Designing a minibinder against protoporphyrinogen IX dehydrogenase

The target is protoporphyrinogen IX dehydrogenase [quinone] from Pseudomonadota.

Target sequence: MAQKILFLYSTVDGHTRKICERLRQVIEREGHRVTVLSLEENPCVDLEAFDKIVIGASIRYGKYRPQVIQFINANARTLQRKPSAFFSVNVVARKPGKNGPQTNPYVRKMLKQISWRPARLAVFAGKIDYPRYGFWDRAIIRFIMWLTQGPTDPKTVVEFTDWQQVEAFGRVVSAM

Starting binder, the first template: DDDDDEDVEDITDAVEEYDFDPGEDGDLNFDIKLLKKVIKHVKKAYRKGKHSKRLDAIAKIAEALFAQLKAL

Modelled complex:
């Protein structure tokens, strides 16, 4: 049965949007209609018009952007009533011990700040794109990567994202 | 040696709670807070009598970066 599915995302480097577009492709192959909107644009959207709602957010400087938390809490009753999912995008999720919703520190922190309990949770690893960073961000990330035995070459661009995991989540959203 | 690995893992866990995922704009205040947290954890390990070449290297790099950022 064809359904209307809303994706709302918050992104820092565009990677969360890229994940949303891959999820759209999977879900639309299942015969559903997907609308993708950015929370940064303060969309005027009627959540009641959609059968399912998915919120995806990346981390900026250790936190979700305030508008993500504010939107969730302002709409918590609708999100809780409808089939709904949340996914997080962060570089920590590259690590096996932190790549699930119960072990990822940012998902755990977010759940303490909101009253919505998504029916489905996912965590996807992000990327490192050193050429895009400012000097000090690059230096600090190189230090963090050195500390965690990750890539430190300042020309490195690497996606840690498991795209098969992303596509599997798209099928979960279709079936929920 | 195993003790040193546990102290370094505590530092990496503390750093990764901040998950440095930068946007187009840098945030020097965040960078400074992160470096302070690393230095604090190394000092905790030193107060417990823990020492290693790796902890010293972490502290040296973090303090050098911190000094550079504070000079801005």
């Amino acid at each position: 049965m064809a359904q209307k599915i809303l994706f709302l995302y918050s992104t820092v480097d565009g990677h969360t949007r890229k994940i949303c577009e891959r999820l759209r492709q999977v879900i639309e192959r299942e015969g559903h209609r997907v609308t993708v909107l950015s929370l940064e644009e303060n969309p005027c959207v009627d959540l009641e018009a959609f059968d399912k709602i998915v919120i995806g957010a990346s981390i900026r400087y250790g936190k979700y952007r305030p508008q993500v938390i504010q939107f969730i809490n302002a709409n918590a009753r609708t999100l809780q009533r409808k089939p709904s999912a949340f996914f997080s995008v962060n570089v920590v999720a590259r690590k096996p011990g932190k790549n699930g919703p119960q072990t990822n520190p940012y998902v755990r922190k977010m759940l303490k700040q909101i009253s919505w309990r998504p029916a489905r949770l996912a965590v996807f690893a992000g990327k490192i794109d050193y050429p895009r960073y400012g000097f000090w961000d690059r230096a600090i990330i190189r230090f963090i990567m050195w500390l965690t035995q990750g890539p430190t070459d300042p020309k490195t661009v690497v996606e840690f994202t498991d795209w098969q995991q992303v596509e599997a989540f798209g099928r979960v959203v279709s079936a929920m | 040696d195993d003790d040193d690995d546990e102290d370094v893992e505590d530092i990496t866990d503390a750093v990764e709670e901040y998950d440095f995922d930068p946007g187009e704009d840098g945030d020097l205040n965040f960078d400074i807070k992160l470096l302070k947290k690393v230095i604090k954890h190394v000092k905790k390990a030193y107060r417990k009598g823990k020492h290693s070449k790796r902890l010293d290297a972490i502290a040296k790099i973090a303090e050098a970066l911190f000094a550079q950022l504070k000079a801005l």

Every structure and binding outcome here comes from prediction, and none has been measured.

With isoleucine in place of Leu28, lysine in place of Leu35 and asparagine in place of Ile61 in the binder, the predicted result is a large loss. Leu28 rests on the target's Trp136, Leu35 on its Ile140 and Phe143, and Ile61 on its Phe143 and Trp146, all along one hydrophobic helix. The variant cannot be placed reliably. Putting a charge and an amide against that greasy surface is the likely cost, though the edits cannot be separated.

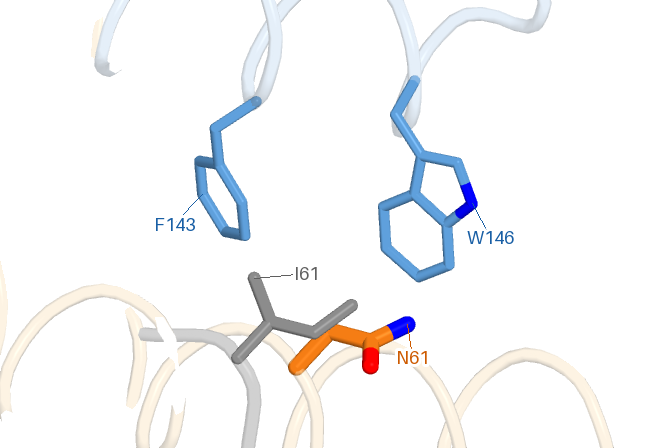
Asparagine in place of binder Ile61 near target Phe143 and Trp146, with the old side chain gray, the new one orange and target residues blue. Only one of the repeated predictions is pictured each time, with dashes for its possible hydrogen bonds; the discussion ignores those that don't recur across predictions.

For the variant with methionine in place of Val15 and leucine in place of Ile58, the modelled interface binds far worse. In the template, Val15 meets the target's Ile144, and Ile58 lies against its Trp146 and Leu147. Both replacements are hydrophobic, yet no dependable pose emerges. Each removes a beta branch, so shape may matter at one or both sites.

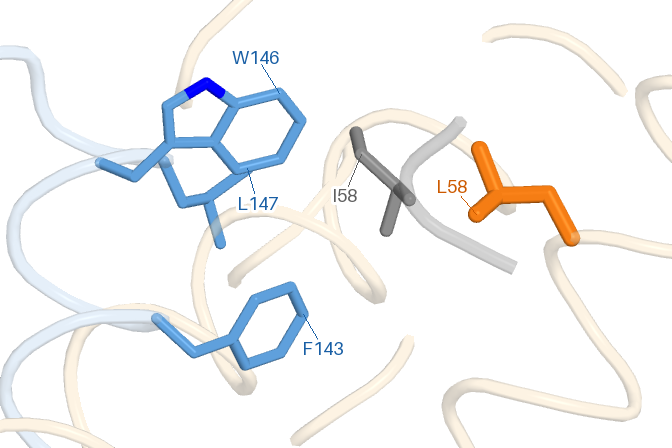
Leucine in place of binder Ile58, overlaid on the template's pose, with target Phe143, Trp146 and Leu147.

Swapping in asparagine for Asp13 and glycine for Glu17 is expected to leave binding about the same. The salt bridge from binder residue 13 to the target's Lys98 becomes a hydrogen bond. Residue 17 bonds to the target's Tyr106 through its backbone, which glycine does too. Both contacts survive in some form, probably explaining the tie, and the template stays.

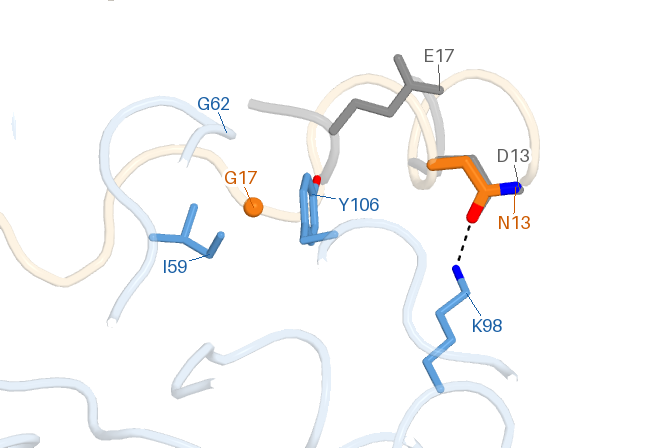
Glycine in place of binder Glu17 and asparagine in place of Asp13, with the template overlaid on the new pose, near target Ile59, Gly62, Lys98 and Tyr106.

The prediction for proline in place of Ile11, alanine in place of Asp21 and phenylalanine in place of Leu28 is a heavy loss. Alanine removes a charge close to the target's Asp13, which ought to help, but the complex is left uncertain. Proline may disturb the first helix where Ile11 contacts the target's Leu147, or phenylalanine may fit poorly against the target's Trp136.

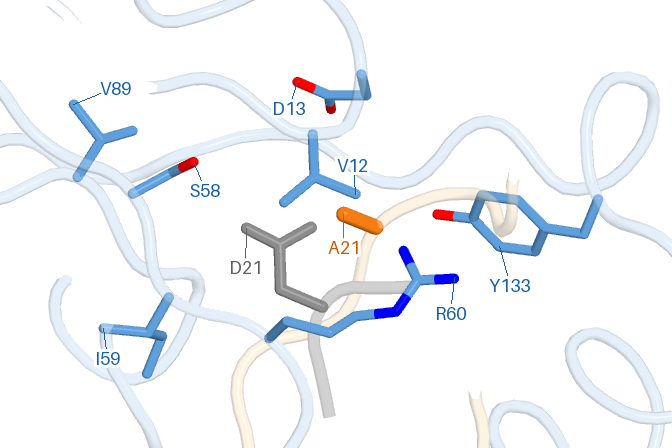
Alanine in place of binder Asp21, with target residues including Val12, Asp13, Ile59 and Arg60.

With alanine in place of Gly26, methionine in place of Asp31 and isoleucine in place of Leu69, the interface is predicted to bind better. Asp31, in the binder's second helix, holds a negative charge near the target's Asp137 while lying against Ile140. Methionine removes that repulsion and spreads over the target's Tyr61, Trp136, Asp137 and Ile140. Ile69 keeps the contact with target Trp136 and also reaches Ile140, while Ala26 makes no lasting contact. Methionine offers the clearest chemical explanation, though it is not tested alone. All three edits enter the template.

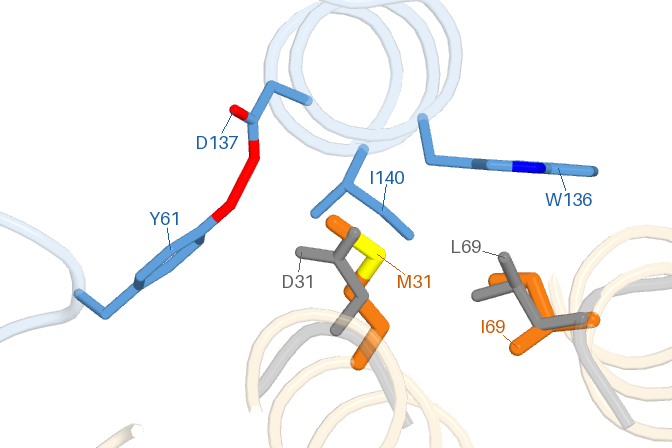
Methionine in place of binder Asp31 and isoleucine in place of Leu69, with target Tyr61, Trp136, Asp137 and Ile140.

Swapping in glycine for Asp19 and glutamate for Asp21 makes a stronger predicted binder. Both sit in the loop after the first helix. Position 19 trades a salt bridge with the target's Lys109 for a main-chain hydrogen bond with its Gly62. Asp21 has no persistent partner in this template, whereas the longer glutamate lies against the target's Ile59, Asn90 and Val91 and bonds to the Val91 backbone. Added flexibility and reach plausibly seat the loop better, and both edits are kept.

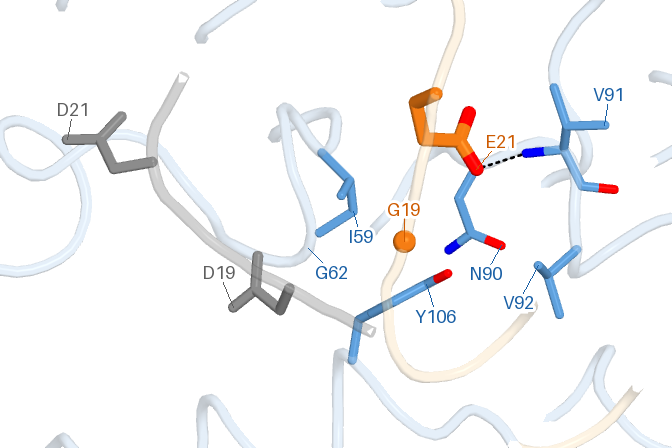
Glutamate in place of binder Asp21 and glycine in place of Asp19, with the template overlaid on the new pose, near target residues including Ile59, Gly62, Asn90 and Val91.

For isoleucine in place of Glu17, tryptophan in place of Leu35 and aspartate in place of Ile58, the computed outcome is a large loss. Glu17 now touches the target's Pro105 and bonds through its backbone to Lys109, but the variant gives no trustworthy pose for comparison. Aspartate brings a charge to the target's Trp146 and Leu147, and tryptophan may crowd its Ile140 and Phe143. Either could suffice.

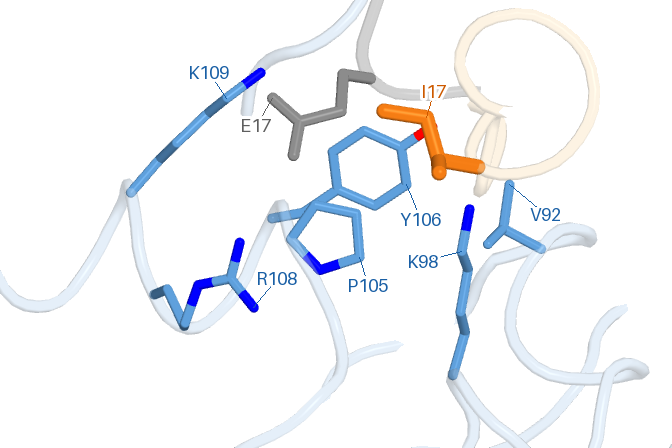
Isoleucine in place of binder Glu17, overlaid on the template's pose, with target residues including Lys98, Pro105, Tyr106 and Lys109.

The variant with arginine in place of Ile11 and valine in place of Ile69 binds much worse in the model, with no settled placement. Arginine puts a long, charged side chain where isoleucine meets the target's Leu147, and valine shortens the one resting on its Trp136. The edits may weaken opposite ends of the hydrophobic patch.

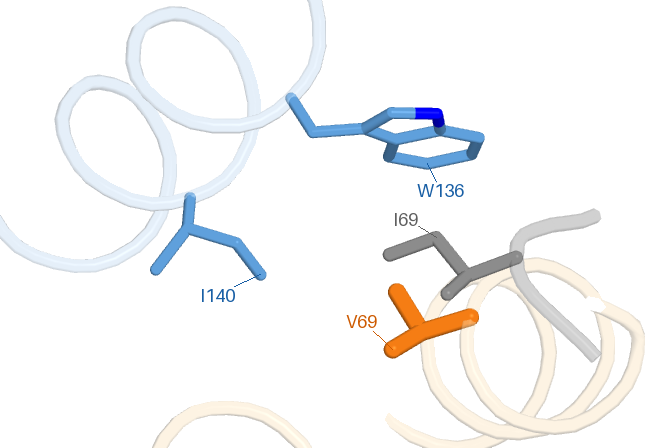
Valine in place of binder Ile69, with target Trp136 and Ile140.

Bringing in lysine for Val15, arginine for Glu17 and glutamine for Leu65 should leave a far weaker binder, and its position on the target is unresolved. Val15 and Leu65 cover the target's Ile144 and Phe143, which offer little to polar groups. The new positive charges also sit on an acidic helix that faces target lysines, so repulsion may contribute.

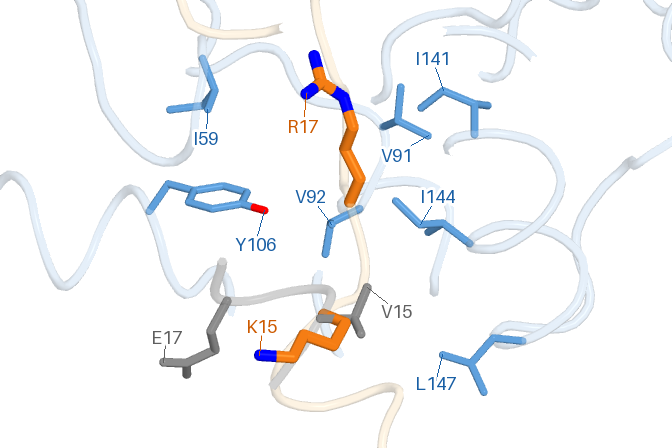
Arginine in place of binder Glu17 and lysine in place of Val15, overlaid on the template's pose, with target residues including Val92, Tyr106 and Ile144.

With tyrosine in place of Val15, phenylalanine in place of Leu34 and alanine in place of Leu65, the prediction is a steep loss, without a credible pose. Rings replace Val15, which contacts the target's Ile144, and Leu34, which only grazes it, while alanine withdraws most of the side chain covering its Phe143. Methionine, lysine and tyrosine at position 15 all appear in losing variants, suggesting limited room, although each comes with other edits.

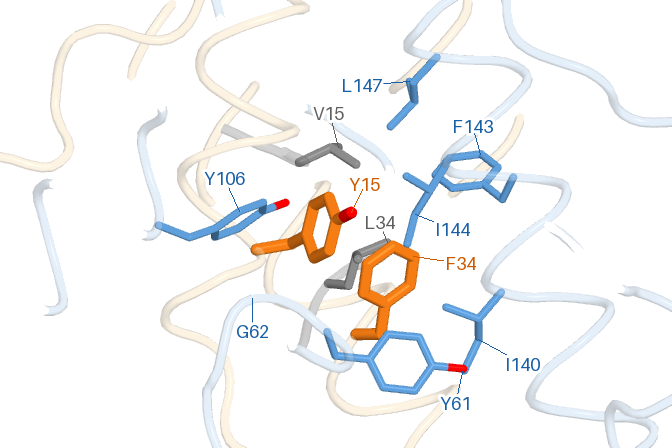
Phenylalanine in place of binder Leu34 and tyrosine in place of Val15, with target residues including Ile140, Phe143, Ile144 and Leu147.

For alanine in place of Asp3 and aspartate in place of Glu17, the modelled interface binds about as before. Position 3 has no regular contact either way. Asp17 keeps the backbone bond to the target's Lys109 and exchanges contact with Pro105 for a salt bridge to Lys98. The trade appears even, and neither edit is kept.

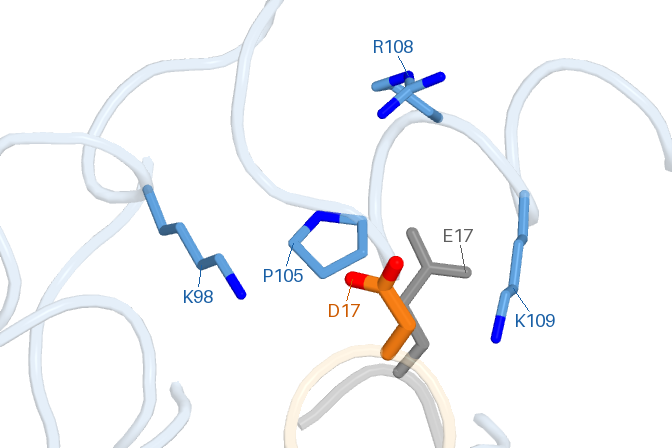
Aspartate in place of binder Glu17, with target Lys98, Pro105, Arg108 and Lys109.

Swapping in phenylalanine for Thr12, leucine for Gly23 and tryptophan for Leu65 gives a much weaker predicted binder. The pose shifts. Phe12 keeps the target's Thr148 but leaves Leu147 for Val92, Trp65 moves from its Phe143 to Ala139, and Leu23 only brushes its Asp137. Binder Phe30 picks up target Ile140, but Ile11, Glu16 and Glu17 lose their respective contacts with target Leu147 and Lys95 and the backbone bond to Lys109. The added bulk seems to push the binder out of register.

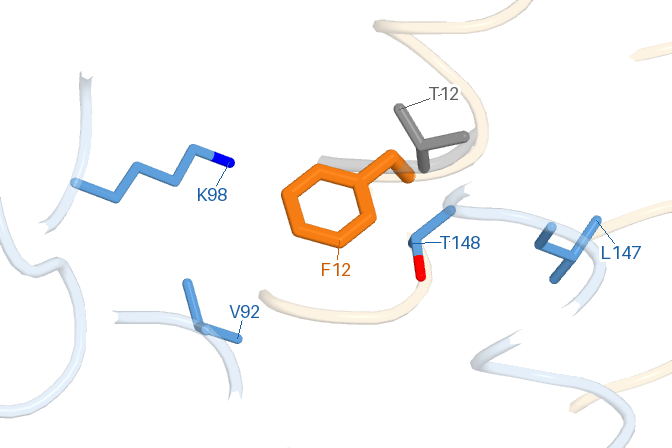
Phenylalanine in place of binder Thr12, with target Val92, Lys98, Leu147 and Thr148.

The computed result for isoleucine in place of Ala57 and leucine in place of Gln68 is a loss. These third-helix positions touch the target's Trp146 and Trp136, respectively, both before and after. The contacts do not explain the drop, but greater hydrophobicity brings no predicted benefit here.

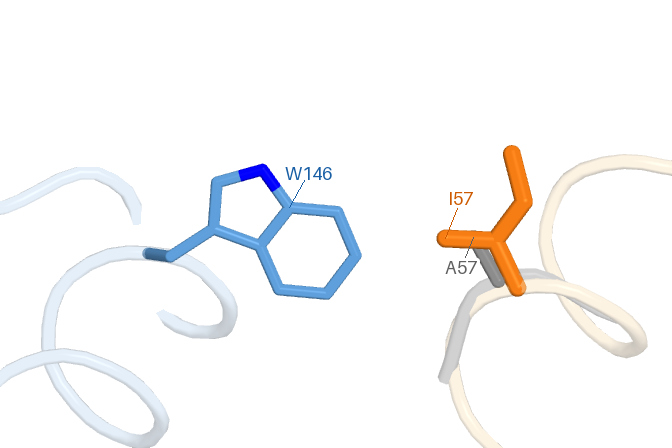
Isoleucine in place of binder Ala57, with target Trp146.

With tyrosine in place of Phe30 and phenylalanine in place of Leu65, the interface is expected to bind worse. Tyr30 stays against the target's Tyr61 and adds a hydrogen bond to its backbone. Phe65 extends from target Phe143 onto Trp136, Ala139 and Ile140, and binder Leu34 also reaches Ile140. Binder Asp25, however, loses its backbone bond to target Arg60. The broader contact may come at the expense of the loop's fit.

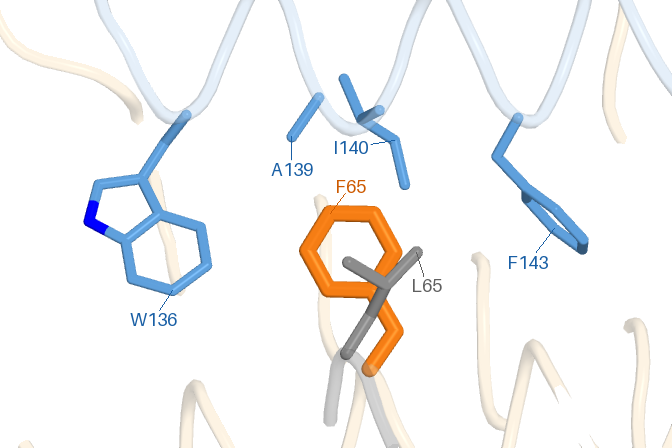
Phenylalanine in place of binder Leu65, with target Trp136, Ala139, Ile140 and Phe143.

Swapping in phenylalanine for Glu17 and aspartate for Glu21 leaves a weaker binder in the prediction. Phe17 touches the target's Pro105 but loses the backbone bond to Lys109. Asp21 gives up the target's Asn90 and Val91, instead touching Val12 and bonding to Ser58, Ile59 and Arg60, while binder Gly19 gains a bond to target Tyr106. The shorter acid also lies close to the target's Asp13. That repulsion may outweigh the new bonds, though Phe17 could share the blame.

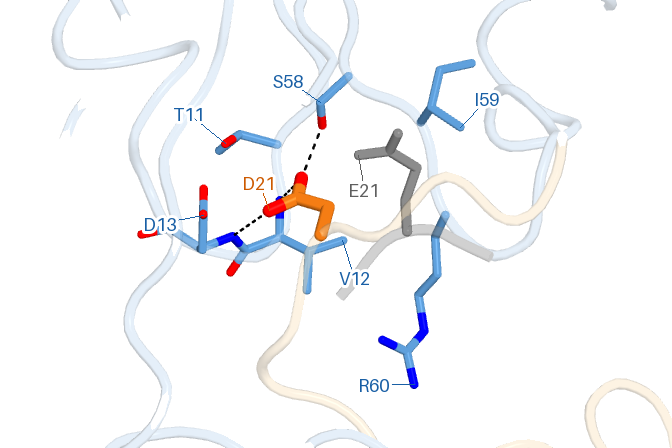
Aspartate in place of binder Glu21, with the template overlaid on the new pose, near target residues including Val12, Asp13, Ser58, Ile59 and Arg60.

For isoleucine in place of Thr12 and asparagine in place of both Asp27 and Asp56, the prediction is a gain. The partners are unchanged: Ile12 lies on the target's Leu147 and Thr148, Asn27 keeps its packing and backbone bond with the target's Tyr61, and Asn56 makes no sustained contact. Isoleucine may suit Leu147 better than threonine while keeping a beta branch and avoiding phenylalanine's bulk. Shedding negative charge could also help. All three edits join the template.

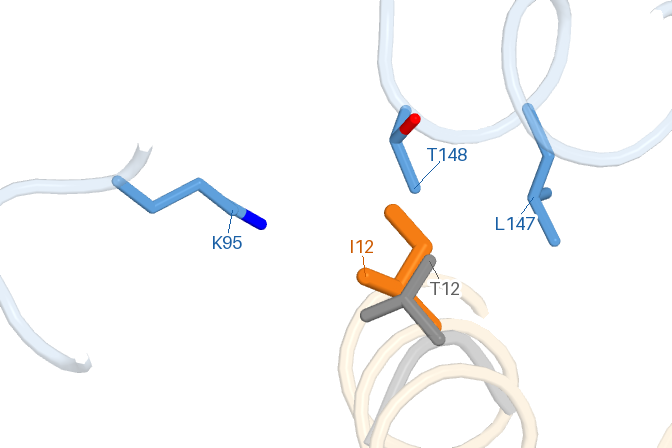
Isoleucine in place of binder Thr12, with target Lys95, Leu147 and Thr148.

For the variant with aspartate in place of both Glu16 and Glu17, the modelled interface binds better. Asp16 retains the salt bridges to the target's Lys95 and Lys98, the contact with Val92 and the backbone bond to Tyr106, but now leans on Lys98 rather than Lys95. Asp17 keeps the backbone bond to target Lys109. Since Asp17 appeared in an earlier tie, a snugger fit at position 16 is the likelier cause, though the template has changed in between. Both edits are kept.

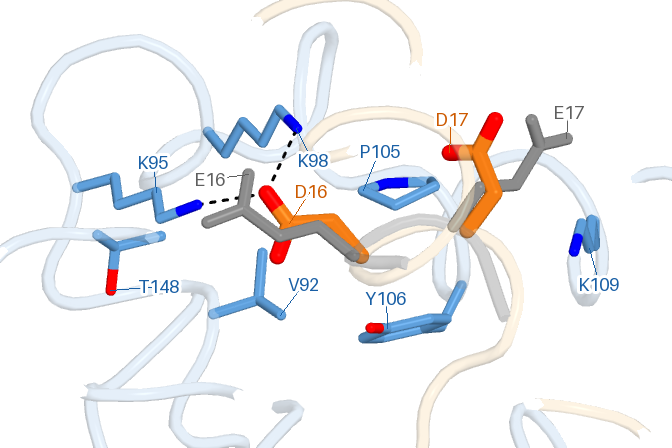
Aspartate in place of binder Glu16 and Glu17, with target residues including Val92, Lys95, Lys98, Tyr106 and Lys109.

This variant is the best overall, with a confidently modelled interface and much better predicted binding than the start.

Final sequence: DDDDDEDVEDIIDAVDDYGFEPGEDANLNFMIKLLKKVIKHVKKAYRKGKHSKRLNAIAKIAEALFAQIKAL

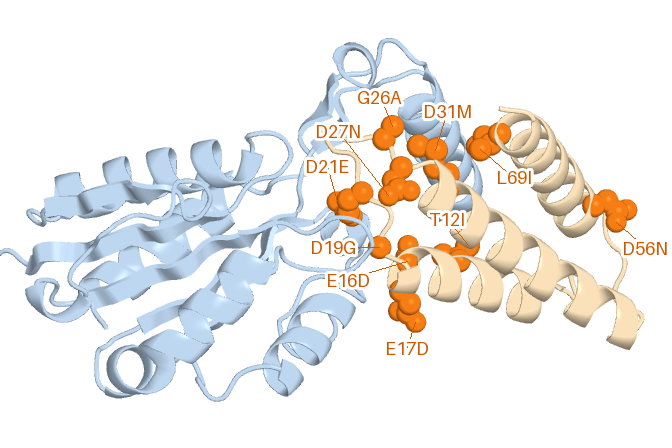
The final complex, with the target pale blue, the binder pale orange and side chains that differ from the start as orange spheres.

The predictions favor a binder that covers the target's helix from Trp136 to Thr148 with closely fitted, mostly aliphatic side chains. Binder Leu28, Met31 and Ile69 meet Trp136; Leu35, Ile61 and Leu65 meet Phe143; Val15 and Phe20 meet Ile144; and Ile12 and Ile58 meet Leu147. Near the target's Asp137, the favored designs carry methionine at position 31 rather than an acid.

At the polar edge, they favor short acids at binder positions 13, 16 and 17, facing the target's Lys95, Lys98 and Lys109, although asparagine at 13 with glycine at 17 is tolerated. In the binder's loop, they favor glycine at 19, bonding to the main chain of target Tyr61 and Gly62, and glutamate at 21, long enough to reach target Val91. Backbone bonds from binder Asp25 and Asn27 to target Arg60 and Tyr61 complete that anchor.

The predictions disfavor charged or polar groups in the middle of the hydrophobic patch, larger residues at binder position 15, new aromatic rings at 12, 28, 35 or 65, and an acid close to the target's Asp13. Because every variant combines edits, these are patterns across variants, and no single substitution is established as the cause.